# Editing a nanobody against a viral tail assembly chaperone

A phenylalanine projects from one helix of the target, a tail assembly chaperone from a viral metagenome. It belongs to a largely nonpolar site that also takes in a serine-rich helix.

Target sequence: MEGKNRPHPEKLGTEMVRPEVGVELGGKVRRLRMDLNAMCCFQEVTGKNLFDSEVASSISRGMTPADLRALLWACLVHEDKKLTIEQVGGWIGSDNMLEVAQGLSGAFANSMPPPEDTDPKG

Starting nanobody: QVQLQESGGGLVEAGGSLRLSCLGSGLPFSFYAMGWFRQAPGKEREFVASISSDGGSTNYADSVKGRFTISRDNAKNTVYLQMSSLKPEDTAVYYCAGIFFGLIVVWGQGTQVTVSS

Numbering runs sequentially along each chain, without an antibody scheme. That phenylalanine, target Phe108, initially met binder Pro28 and Phe31 from CDR1 and Phe100 from CDR3. All structures and binding changes described here were computed, not measured. Each candidate was made from the parent, meaning the best design at that point.

## 1. F31W

The F31W variant's predicted grip on the target was about as tight as before. In CDR1, Phe31 lay against target Leu50, Ala56 and Phe108. Tryptophan kept these neighbours and also reached Phe51, so the larger ring found room but brought no clear benefit. The parent kept Phe31.

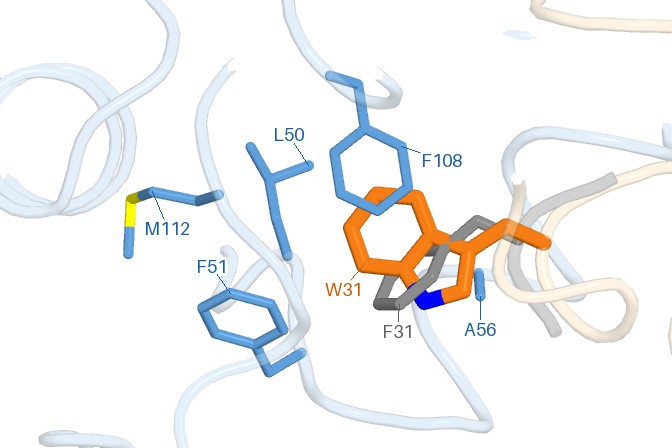
F31W beside target Leu50, Phe51, Ala56 and Phe108, with the old side chain gray, the new one orange and target residues blue. These views use one predicted model apiece and draw its polar contacts as dashes; the text follows the consensus of the predictions, so the two can differ.

## 2. F100Y and G102N

With F100Y and G102N, the candidate was predicted to rank below the parent. In CDR3, Phe100 had rested on target Ile59, Leu104, Ser105 and Phe108, while Gly102 skirted the target from Ile59 to Gly62. The candidate could not be placed reliably. A hydroxyl among nonpolar groups or crowding at binder position 102 might have been responsible, and neither edit was kept.

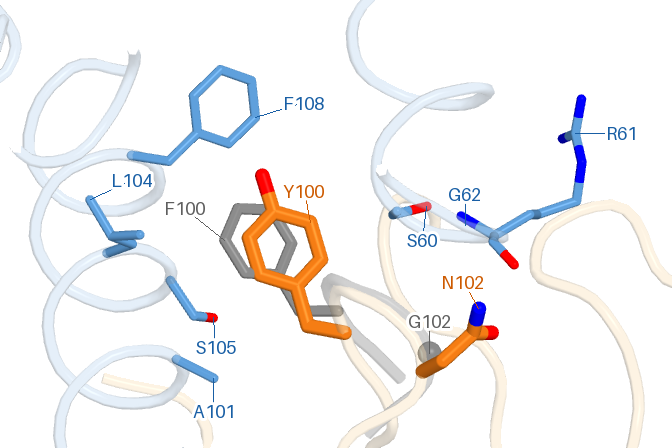
F100Y and G102N with target Ser60, Arg61, Gly62, Leu104 and Phe108.

## 3. F100M

Under F100M, modelled binding was better. Methionine retained target Ile59, Ser105 and Phe108 but gave up Leu104, and binder Gly102 gained a backbone-to-backbone hydrogen bond with target Ser60. A flexible nonpolar chain may have let the loop settle more closely than the rigid ring had. This candidate became the parent.

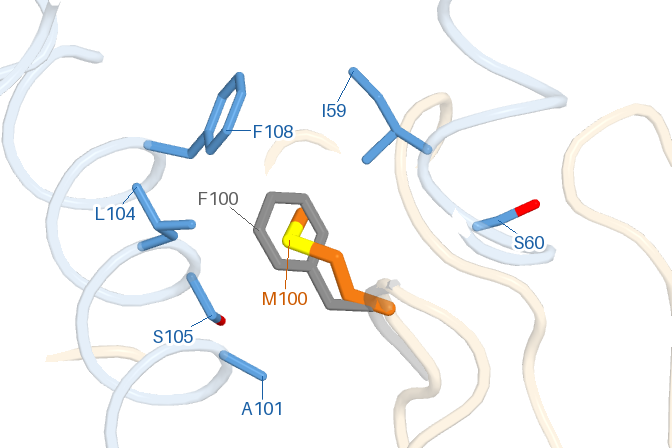
F100M among target Ile59, Ser60, Leu104, Ser105 and Phe108.

## 4. G102K

When G102K was introduced, predicted binding was greatly weakened. The glycine backbone had bonded to target Ser60, whereas lysine yielded no dependable bound structure. So close an approach probably left little space for a side chain. Gly102 stayed.

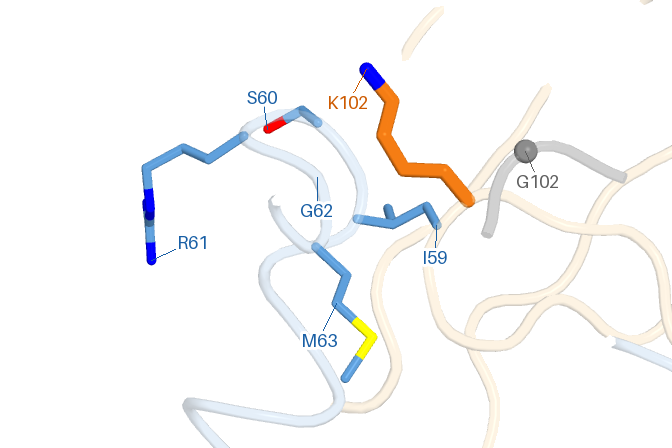
G102K beside the target segment from Ile59 to Met63.

## 5. S53G

The S53G variant's computed grip was looser than before. In this parent, Ser53 of CDR2 only brushed target Ala56, Ser57 and Ser60. Glycine kept just a faint contact with Ser60, and the bond from binder Gly102 to that residue disappeared. Added flexibility in CDR2 may have unsettled the neighbouring loop. The edit was dropped.

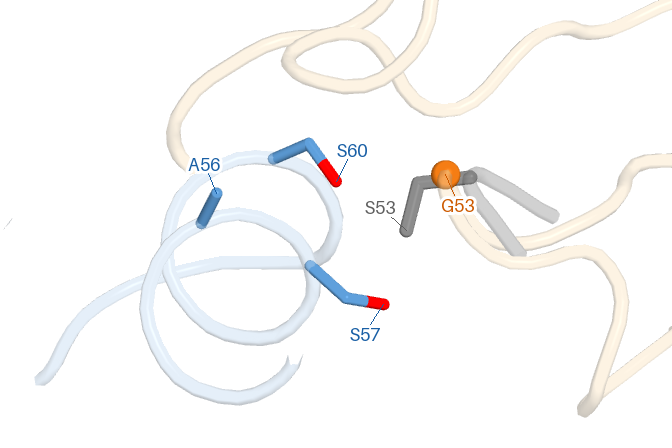
S53G opposite target Ala56, Ser57 and Ser60.

## 6. M100P

With M100P, the candidate was expected to rank far below the parent. Met100 had covered target Ile59, Ser105 and Phe108, and no trustworthy arrangement emerged for its replacement. Proline is nonpolar, but its short ring restricts the backbone and may have distorted CDR3. Methionine was retained.

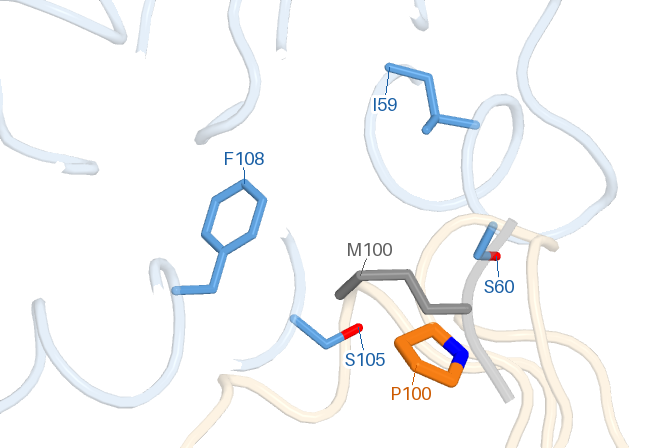
M100P with target Ile59, Ser60, Ser105 and Phe108.

## 7. S53N

Under S53N, predicted binding was far better. Where serine had hardly reached the helix, asparagine sat against target Ser57 and Ser60 and hydrogen-bonded to them. Binder Phe101 also gained a backbone bond with target Ser60. The longer side chain, whose amide can both donate and accept hydrogen bonds, apparently suited this polar face. S53N was carried forward.

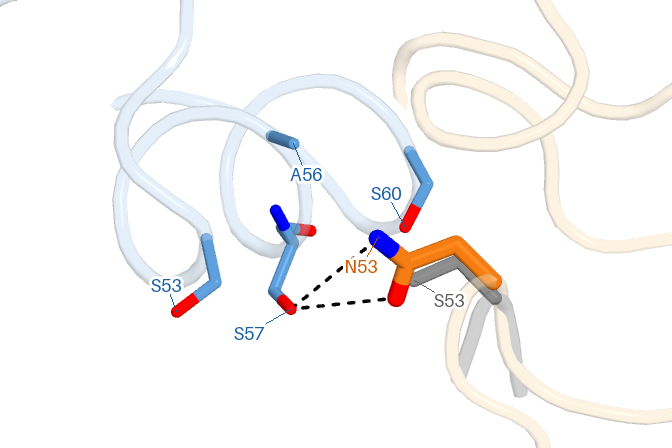
S53N facing the target's own Ser53, Ala56, Ser57 and Ser60.

## 8. F31L and V105Y

When F31L and V105Y were introduced together, modelled binding fell sharply. Binder Phe31 had nestled among target Leu50, Ala56, Ile59 and Phe108, and Val105 of CDR3 against target Ala101, Gln102 and Ser105. The new placement was uncertain. Leucine may have underfilled its site or tyrosine crowded the helix, but their effects could not be separated. Both were discarded.

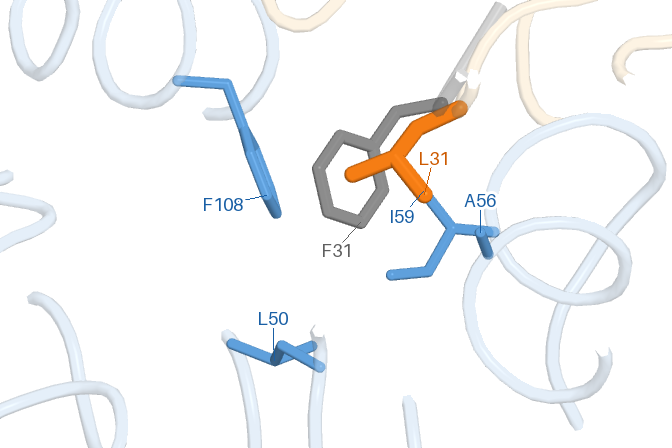
F31L, laid onto the parent's pose, with target Leu50, Ala56, Ile59 and Phe108.

## 9. Y32W

The Y32W variant's predicted grip was much looser. Tyr32 of CDR1 had hydrogen-bonded to the backbone and side chain of target Ser105, which tryptophan merely touched. Binder Val2 lost contact with target Ala109, and binder Val105 lost target Ser105 while gaining a backbone bond to Gln102. Removing the tyrosine hydroxyl was plausibly the main cost. Tyr32 remained.

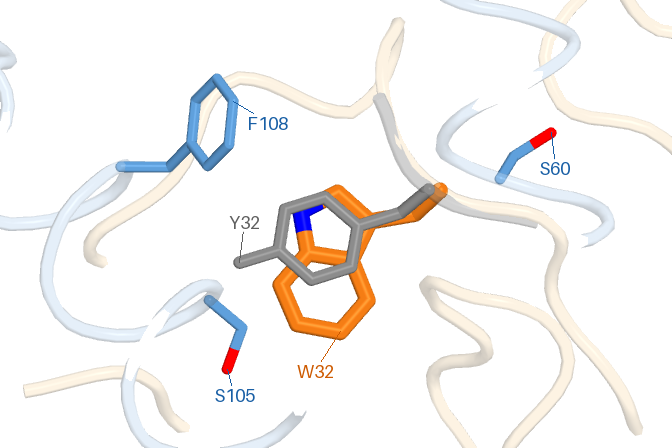
Y32W near target Ser60, Ser105 and Phe108.

## 10. N53K

With N53K, the candidate was computed to rank far below the parent. Asparagine had bonded to target Ser57 and Ser60, but the lysine variant could not be positioned with confidence. Lysine is longer, charged and unable to accept hydrogen bonds, so it probably could not stand in for the amide. Asn53 was kept.

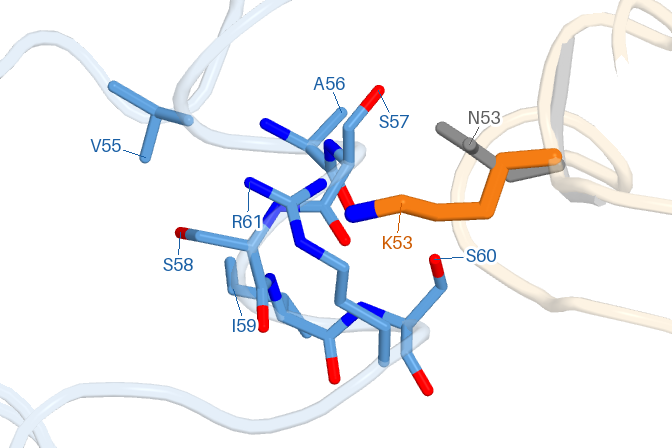
N53K, laid onto the parent's pose, beside target residues Val55 to Arg61.

## 11. S30R

Under S30R, predicted binding was better. Ser30 of CDR1 had only grazed target Ala56, whereas arginine lay against Phe51 in a target loop. Its long chain and flat guanidinium group suit aromatic surfaces, which may explain the gain. This candidate became the parent.

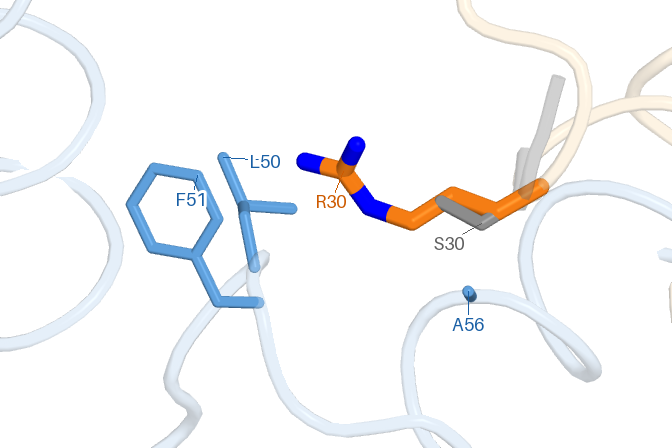
S30R with target Leu50, Phe51 and Ala56.

## 12. Y32K

When Y32K was introduced, modelled binding was weakened. Lysine still hydrogen-bonded to target Ser105, but lacked tyrosine's packing there and its bond to the backbone. Binder Phe101 also lost its backbone bond with target Ser60. A hydrogen-bond donor alone seemed to replace only part of tyrosine's role, and the parent was unchanged.

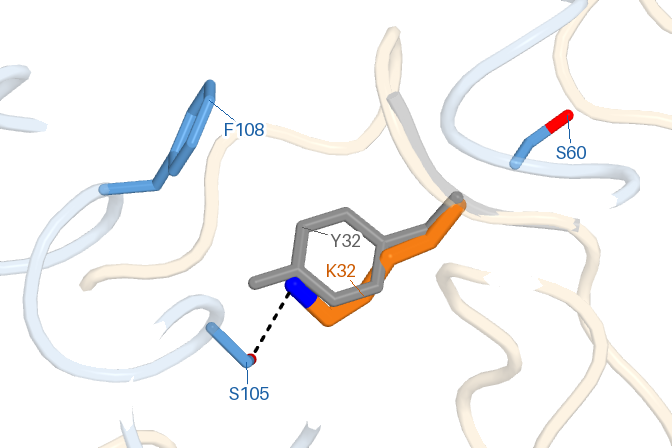
Y32K near target Ser60, Ser105 and Phe108.

## 13. M100E

The M100E variant's expected grip was far looser. No reliable complex was obtained to compare with methionine's contacts at target Ile59, Ser105 and Phe108. Glutamate has a similar reach, so the likely penalty was burying a charge on a mostly nonpolar patch. The edit was dropped.

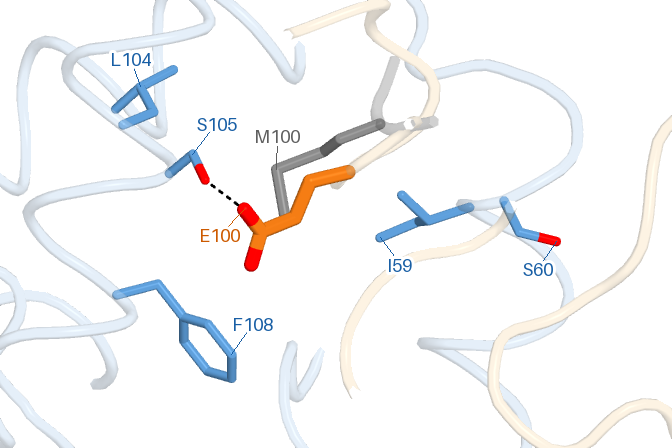
M100E among target Ile59, Leu104, Ser105 and Phe108.

## 14. G102I

With G102I, the candidate was predicted to rank far below the parent. Glycine had bonded to the backbone of target Ser60, while isoleucine left the binding geometry unresolved. Charged and nonpolar replacements had now fared alike, suggesting a need for glycine's small size or backbone freedom. Gly102 stayed.

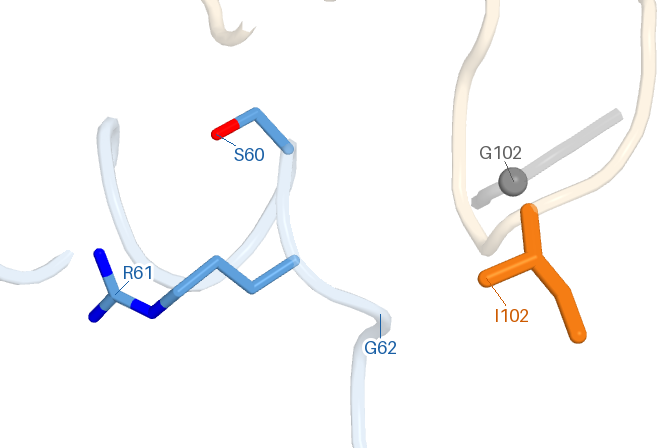
G102I beside target Ser60, Arg61 and Gly62.

## 15. D54E and F101L

Under D54E and F101L, computed binding was better. In CDR2, Asp54 had skimmed target Ser57, and glutamate was similarly peripheral, near target Ser53 and Ser57. In CDR3, leucine preserved the backbone bonds with target Ile59 and Ser60 and the packing against Met63, Leu68 and Ala101, but gave up the ring's contacts with Ile59, Leu71 and Leu104.

Meanwhile, binder Met100 reached target Leu104 and binder Arg30 bonded to the backbone of target Phe51, although binder Val2 left target Ala109. The smaller leucine may have allowed the loops to reseat, but neither edit was tested alone. Both were carried forward.

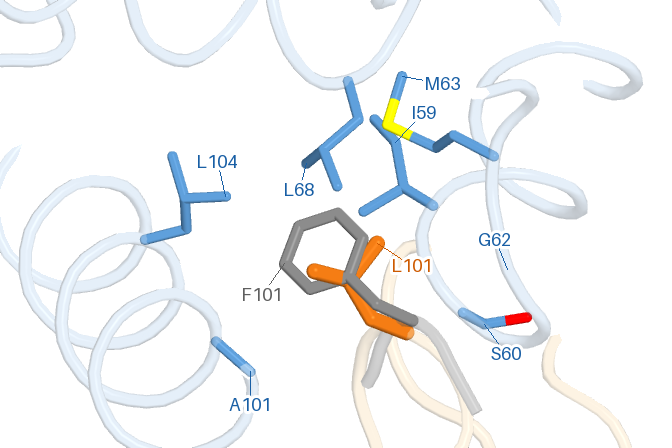
F101L among target Ile59, Ser60, Met63, Leu68, Ala101 and Leu104.

## 16. L101Y

When L101Y was introduced, predicted binding was greatly weakened. Tyrosine added packing with target Ile59, Leu71, Leu104 and Ser105, but lost Leu68 and the backbone bond with Ser60. Binder Leu103 gained target Ala101, while binder Arg30 and Met100 parted from target Phe51 and Leu104, respectively. Since phenylalanine had been accommodated here, the hydroxyl in a nonpolar pocket was a likelier cause than the ring alone. Leu101 was retained.

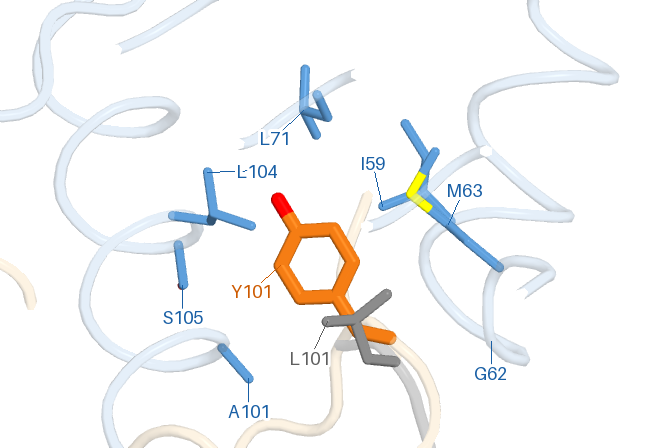
L101Y among target Ile59, Met63, Leu71, Ala101, Leu104 and Ser105.

## The final design

Candidate 15 was the best overall, carrying S30R, S53N, D54E, F100M and F101L. It was predicted to bind far better than the starting nanobody, with a confidently modelled interface.

Final sequence: QVQLQESGGGLVEAGGSLRLSCLGSGLPFRFYAMGWFRQAPGKEREFVASISNEGGSTNYADSVKGRFTISRDNAKNTVYLQMSSLKPEDTAVYYCAGIMLGLIVVWGQGTQVTVSS

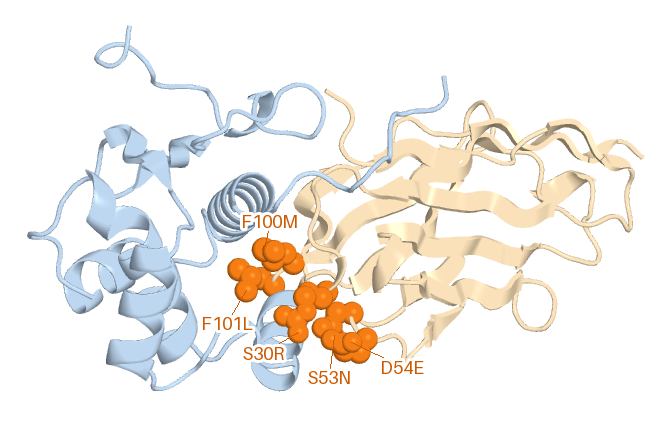
The final complex, with the target pale blue, the binder pale orange and side chains that differ from the start as orange spheres.

## What this target wants from a binder

The predictions favored a CDR3 whose backbone lay against target Ile59 and Ser60, with methionine at binder position 100, glycine at 102 and a nonpolar residue at 101. Leucine served there in the best design, though its gain was seen only together with Glu54. Binder Leu103 and Val105 covered the target helix from Met97 to Ser105.

In CDR2, they favored Asn53 facing target Ser57 and Ser60. In CDR1, they favored Arg30 against target Phe51 and Tyr32 bonded to target Ser105, with Pro28 and an aromatic residue at binder position 31 meeting target Phe108.

The binder changes they disfavored were proline or glutamate at 100, tyrosine at 101, bulky residues at 102, glycine or lysine at 53, and tryptophan or lysine at 32. The pairs F100Y with G102N and F31L with V105Y also fared poorly. Extra bulk was no reliable route to tighter predicted binding, especially when it cost hydrogen bonds to target Ser60 or Ser105.